Q: What chemical problem does this site on the Ryanodine receptor Ryr domain-containing protein pose for a small helical binder?

A: The surface is mostly helical. Alanines, leucines and valines make a close-fitting greasy floor, a tryptophan offers a broad aromatic face, and acids and bases sit near one another around them. A binder has to fill the hollows without colliding with the floor, and place its charges beside opposite ones. Every structure and every verdict here is computed from modelled interfaces; no affinity has been measured.

Q: These are the two chains, each numbered from its first residue.

Target: MSDESIARVAHEANRAWCEAHGDFSQSPWEGAPAWQRASILTGVAAHRANPAMTPEQSHALWLAGKTRDGWRYGPQKRVDRREHPCMRPYAELPAHQRTKDALFTAVVGALLRAGE

Starting binder: QASLTYEDLDPATLRRKLDAIQEAVLEAGRDHGMRILRKILKRALNAFFEIFPNARHLRPDYFSADDDFDDDDYR

Here is the predicted structure of the unmutated complex.
């Protein structure tokens, strides 16, 4: 199963989770901006390269990439200002955000390994 | 215009991946309400079936009947 196919499934799972917690900012995969799709594909590739990757490790990679791209912490997600509320250490994330990361990790891992 | 997402997997592999998605969603979210988990699983499975339309007959019957009568207009 290709990285893009895995990313599509994982994105839709995470989008549903975000909506359950009041975050309706995410588009379906076909409407997602190129930077977001690239970030998700990078995450899938990282899990393929390291099947034991934890949600904390996945968050750390995401955070490093965002920091490199000039993003900073903000209490609300503001793409136009490059601010994101999850640009904090994993331990400081709200519980629903840690569950979102666990969900991503679980879905990606399942699709990478099942039937292989 | 070529299809970059075009994949062909055998039915046994598709079944194992479908079961694995369901198991992953239920395990990762087991401390949460079933209404939320059903929505997540529905979205994940819909995306899977858009990639693999030939797997639709393998869809589990779990969470089937009352999901369409969603009364959570976020009351």

The first candidate carries K17->Y and I40->V, both on binder helices. K17 packs on target M1, L111 and A114 and hydrogen-bonds to the backbone of L111 and A114. I40 packs on target A13, A16, W17 and L103. Should these mutations be avoided?

A: No, the pair is predicted to improve binding, and it becomes the current lead. Y17 keeps K17's packing, adds target G115, and swaps the old hydrogen bonds for one to the backbone of M1. V40 keeps all four of I40's neighbors. Binder E7 loses its contacts with target M1 and S2, while R16 gains a hydrogen bond to the backbone of A114. A likely reason is that tyrosine offers both a broad ring and a polar hydroxyl, though the two mutations aren't separated.

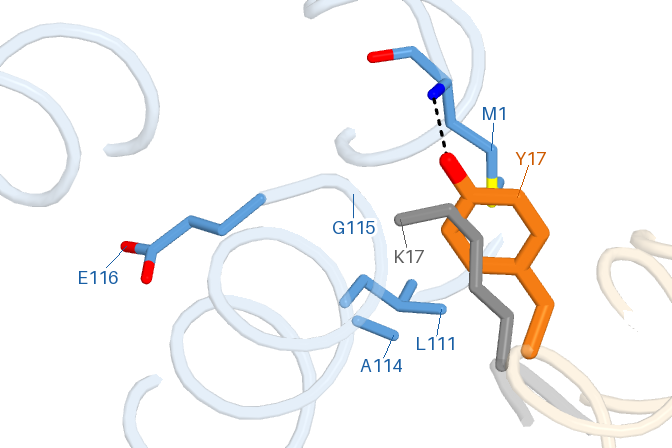
K17->Y on the binder, with the old side chain in gray, the new one in orange, and target M1, L111, A114, G115 and E116 in blue. The close-ups each come from a single predicted structure, whose polar contacts are dashed; only those that persist from model to model count as bonds in the text.

Q: Next, Y17->V with I36->L. Y17 has the contacts just described; I36, on the second helix, packs on target W17 and A20. How do you rate the pair for affinity: positive, negative or null?

A: Negative, most likely, and by a large margin; the current lead stays. The model finds no reliable docked arrangement, so no new contacts can be read. Valine has neither tyrosine's ring nor its hydroxyl, which may matter, but I36->L could share the blame.

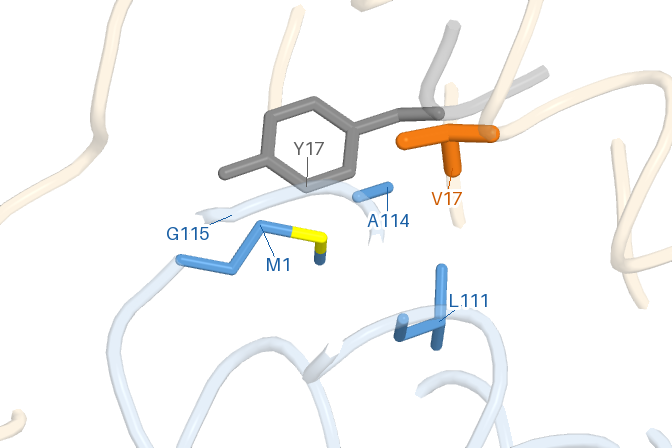
Y17->V on the binder, near target M1, L111, A114 and G115.

Q: Now R43->K and A47->E, both on the second helix. R43 packs on target E12 and A16 and forms a salt bridge with E19, though target R15 is a like charge nearby. A47 packs on target V9 and E12. Any binding penalty?

A: Yes, a penalty is predicted, so the lead is unchanged. K43 keeps A16 but loses E12 and the salt bridge with E19, and still sits near R15. E47 gains a salt bridge with target R8 but brings its negative charge close to E12. The gain at one acid-base pair probably doesn't cover the loss of another plus the new repulsion.

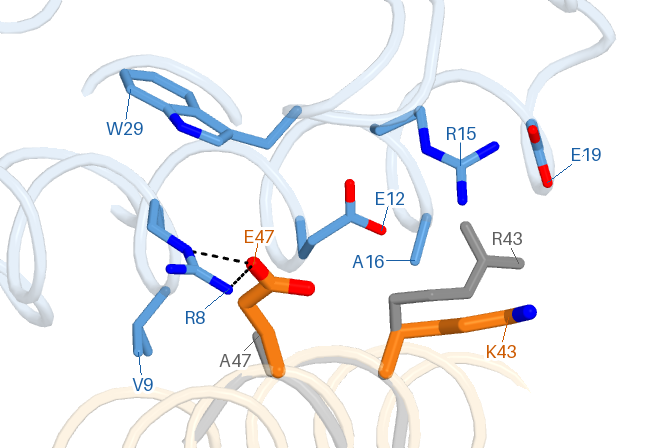
A47->E and R43->K on the binder, with target R8, V9, E12, R15, A16, E19 and W29.

Q: The next candidate has G29->V on the first helix and E50->R on the second. G29 has no steady target contact, while E50 forms a salt bridge with target R8. Do these reduce predicted binding?

A: No, they are predicted to increase it, and both join Y17 and V40 in the current lead. V29 packs on target W17 and L103. R50 touches nothing steadily, so the salt bridge with R8 is gone. Elsewhere, binder K39 now packs on target A16 and E19 and pairs with E19's charge, while V25 lets go of L103. Filling space beside W17 and L103 plausibly helps, but the effect of E50->R can't be separated.

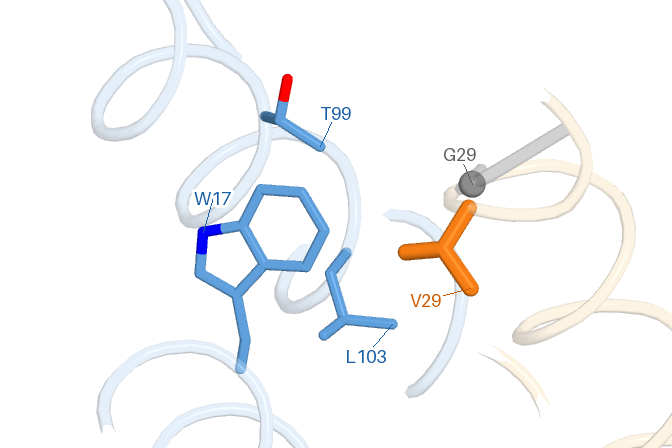
G29->V on the binder, beside target W17, T99 and L103.

Q: I'm thinking about H32->M and F48->M. In the current lead, H32 packs on target W17 and T99, and F48 packs on target M1. Worth it?

A: Probably not; binding is predicted to fall, and the lead stands. M32 keeps W17 but loses T99. M48 keeps M1 and adds V9, yet binder V29 loses L103. Both mutations replace an aromatic ring with a flexible chain, which may be part of the cost.

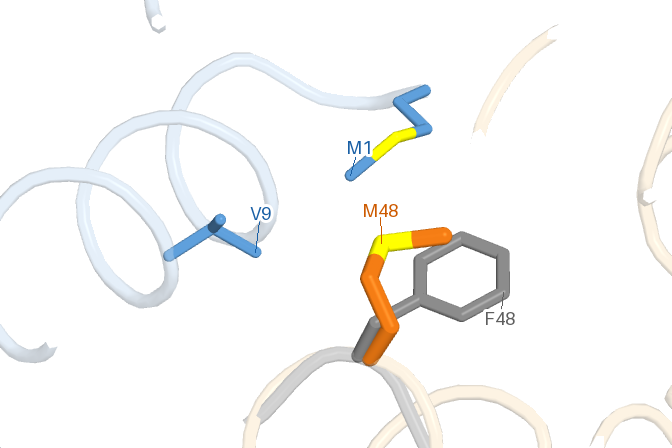
F48->M on the binder, with target M1 and V9.

Q: What about A20->F and I21->V, neighbors on the first helix? A20 packs on target A110; I21 packs on target V9 and L111. Should they be avoided?

A: Yes, predicted binding drops sharply, and the lead is kept. No dependable docked pose emerges, so there are no new contacts to compare. Phenylalanine is far larger than alanine and may crowd the surface at A110, but I21->V is untested alone.

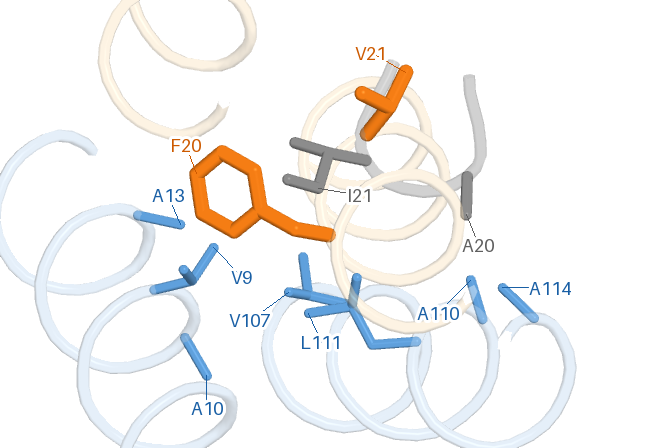
I21->V and A20->F, with the variant laid onto the earlier design's pose near target V9, A10, A13, V107, A110, L111 and A114.

Q: Then S3->D, in the opening loop, with A44->L on the second helix. S3 has no steady target contact, and A44 only grazes target V9 and A13. Positive, negative or null for affinity?

A: Negative, most likely, so neither is adopted. D3 still touches nothing. L44 packs on target E12 and A13. Around them, E7 regains a hydrogen bond to the backbone of S2, H32 gains one to T99, and I36 reaches H21, but I21 loses V9, V29 loses L103 and K39 loses A16. With gains and losses this mixed, the contacts don't settle the cause.

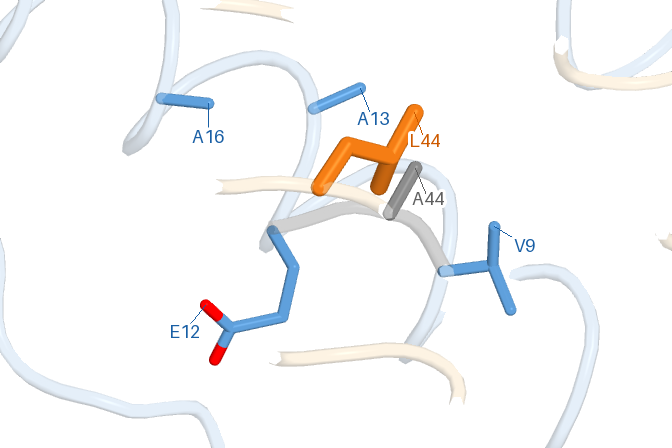
A44->L on the binder, with target V9, E12, A13 and A16.

Q: L4->T and T5->S are both in the opening loop, and neither original residue has a steady target contact. Any binding penalty?

A: None, and no bonus either: predicted binding is about the same. The lead isn't replaced. T4 and S5 also stay clear of the target, which fits the flat result.

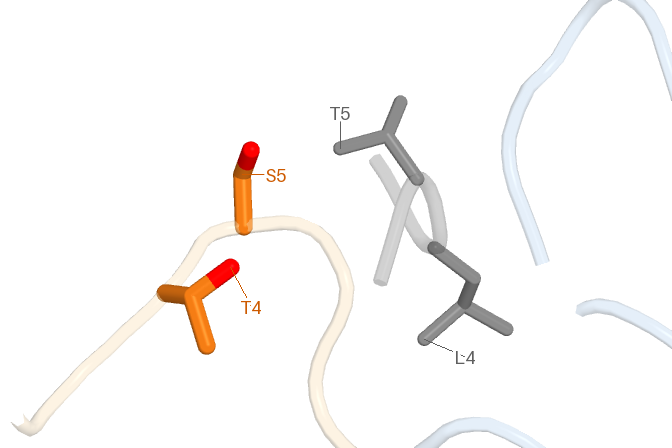
L4->T and T5->S, with the old binder laid onto the new pose and no target residue close enough to be drawn.

Q: Now R35->Q and I36->A on the second helix. R35 only brushes target A20, while I36 packs on target W17 and A20. Do they reduce binding?

A: Yes, the prediction is a reduction, and the lead remains. Q35 has no steady contact, and A36 merely grazes W17 and A20. Alanine is probably too small to fill the space isoleucine occupied, although R35->Q came along with it.

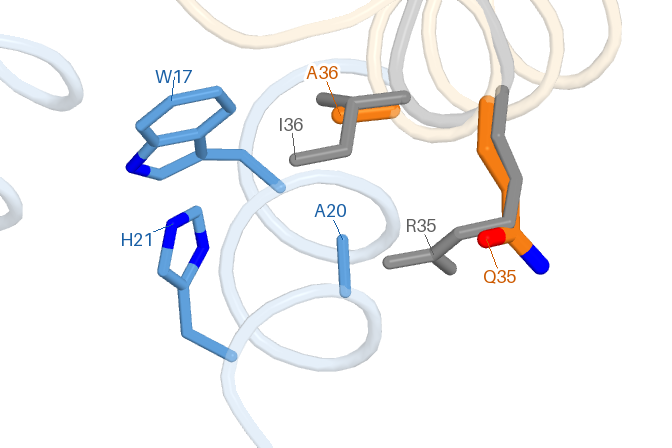
I36->A and R35->Q on the binder, near target W17, A20 and H21.

Q: Here's S3->G with V29->F. S3 touches nothing steadily; V29 packs on target W17 and L103. A larger ring beside a tryptophan sounds tempting. Worth it?

A: Probably not; weaker binding is predicted, and V29 stays in the lead. F29 keeps W17 and L103 and adds T99, and E7 regains M1 and the backbone of S2. K39, however, loses its packing on E19. G3 remains out of contact. More contact at position 29 doesn't bring a better result, and the contact changes don't clearly say why.

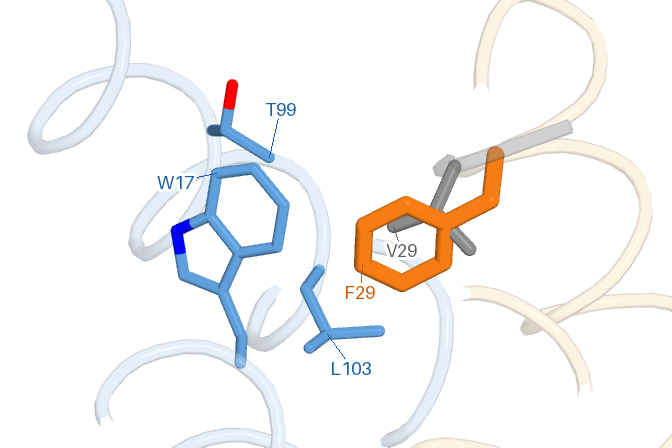
V29->F on the binder, with target W17, T99 and L103.

Q: R43->M comes with F52->I. R43 packs on target E12 and A16 and pairs with E19, with R15 nearby; F52, in a loop, packs on target M1. Should these be avoided?

A: Yes, a large drop in binding is predicted, and the lead holds. M43 keeps only A16, I52 loses M1, and K39 gains packing on A20. Uncharged methionine cannot form the salt bridge with E19, a likely part of the loss, though F52->I may contribute too.

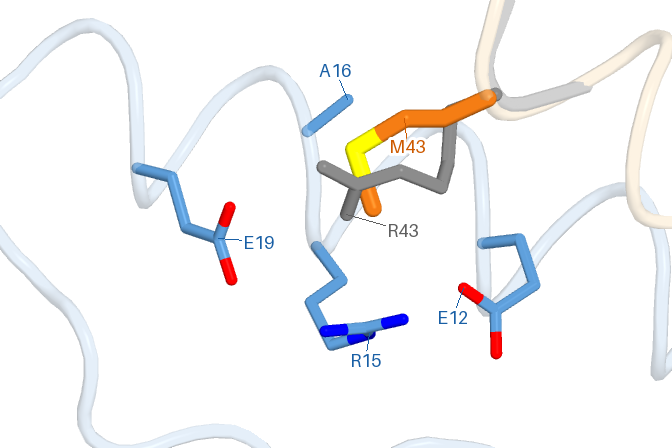
R43->M on the binder, with target E12, R15, A16 and E19.

Q: Rate L4->H plus A44->K. L4 has no steady contact, and A44 lightly touches target V9 and A13.

A: Negative, most likely, and strongly so; the lead doesn't change. The predicted complex has no trustworthy pose, leaving no new contacts to read. A long, charged lysine may suit the small space by V9 and A13 poorly, but L4->H is not ruled out as a cause.

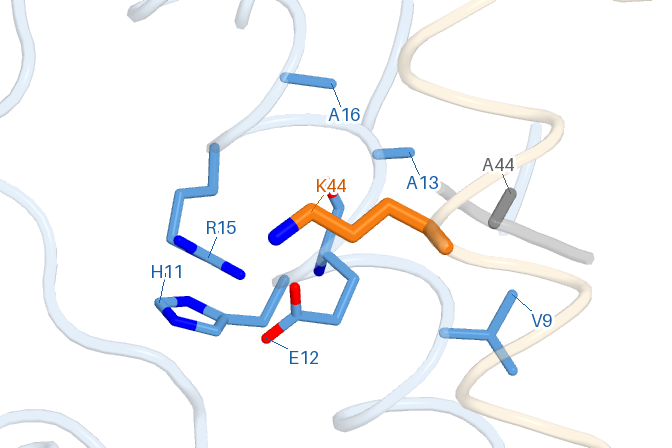
A44->K, with the variant laid onto the earlier design's pose near target V9, H11, E12, A13, R15 and A16.

Q: A2->M is in the loop, where A2 touches nothing steadily. A28->M is on the first helix, where A28 packs on target L103. Any penalty from the two?

A: None, and no bonus: binding is predicted to hold about level, so the lead is retained. M2 stays out of contact. M28 keeps L103 and adds A102 and A106, while V40 loses L103. That trade may explain why the extra packing brings no gain.

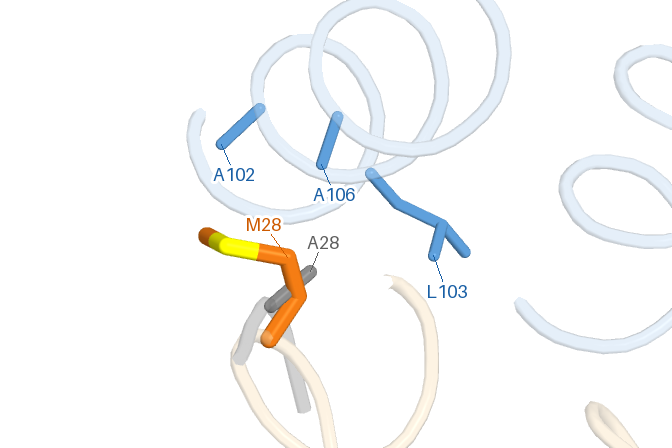
A28->M on the binder, with target A102, L103 and A106.

Q: Does T5->E with I36->V reduce binding? T5 has no steady contact; I36 packs on target W17 and A20.

A: No, predicted binding holds, without a gain that would displace the lead. E5 remains out of contact, and V36 still packs on both W17 and A20. Valine probably keeps enough greasy bulk there.

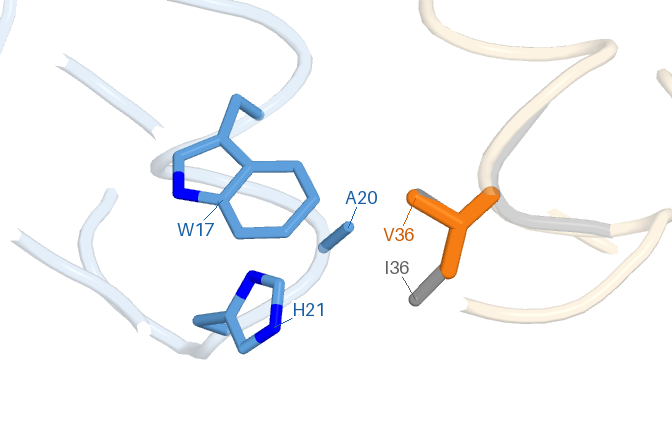
I36->V on the binder, near target W17, A20 and H21.

Q: I'm considering H32->W and V40->Y. H32 packs on target W17 and T99; V40 packs on target A13, A16, W17 and L103. Worth it?

A: Probably not; a severe loss of binding is predicted, and the lead is unchanged. The model gives no settled pose, so new contacts are unknown. Both side chains grow considerably, and crowding is a reasonable suspicion, but the pair doesn't show which one matters.

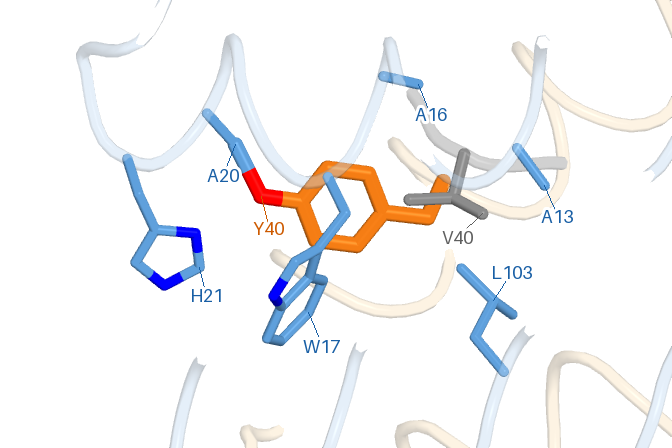
V40->Y on the binder, with target A13, A16, W17, A20, H21 and L103.

Q: And S3->H with F52->L? S3 has no steady target contact, and F52 packs on target M1. Should they be avoided?

A: Yes, binding is predicted to drop far below the lead, which stays in place. H3 still touches nothing, and L52 loses M1. Losing the aromatic ring at position 52 may matter, but so small a change in contacts doesn't fully explain so large a fall.

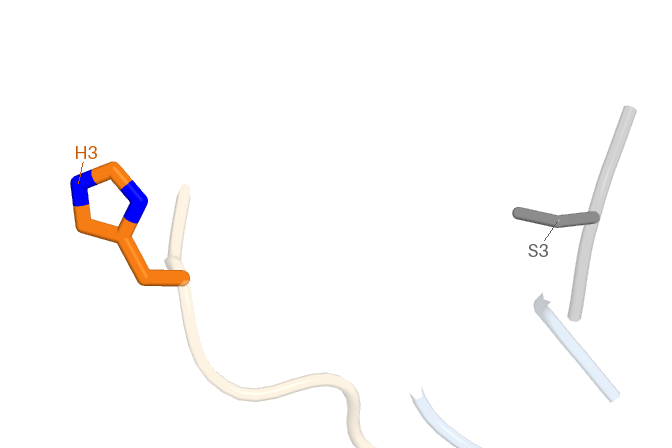
S3->H, with the old binder laid onto the new pose and no target residue close enough to be drawn.

Q: So which design finishes on top?

A: The one carrying K17->Y, I40->V, G29->V and E50->R, predicted to bind better than the start.

Final binder: QASLTYEDLDPATLRRYLDAIQEAVLEAVRDHGMRILRKVLKRALNAFFRIFPNARHLRPDYFSADDDFDDDDYR

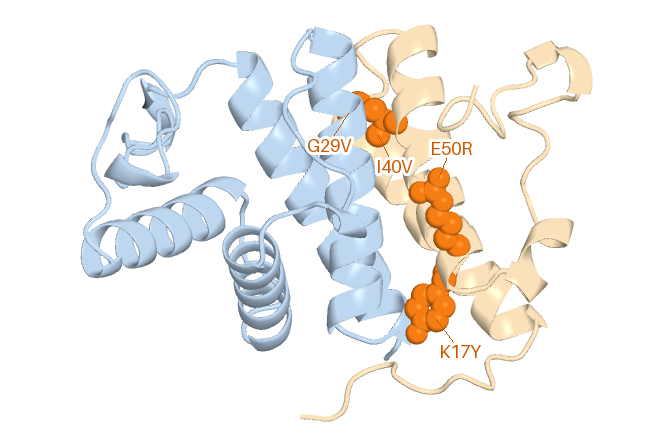
The whole final complex, with the target in pale blue, the binder in pale orange, and the side chains that differ from the start as orange spheres.

Q: What does this target want from a binder?

A: The predictions favor a close greasy fit framed by matched charges. On the first helix, they favor tyrosine at 17, against target M1, L111, A114 and G115, and valine at 29, beside W17 and L103. Small A20 sits against A110, and phenylalanine there belongs to a failed pair. Position 28 tolerates alanine or methionine.

On the second helix, 36 wants a branched greasy residue: isoleucine and valine hold up, alanine looks too small, and leucine appears only in a failed pair. Valine suits 40, while tyrosine there is a risk. Keep 44 small, since both leucine and lysine come with losses. Arginine at 43 pairs with target E19, and both replacements lose that link and score worse. K39 can pair with E19 too. A47 is best left alone, as a glutamate there faces target E12.

Aromatic residues look worth keeping at 32, 48 and 52, though tryptophan at 32 also sits in a failed pair. The opening loop matters less: changes at 4 and 5 can be neutral, but L4->H comes with a large loss. Because mutations were paired throughout, these are leanings about positions, not proof of single causes.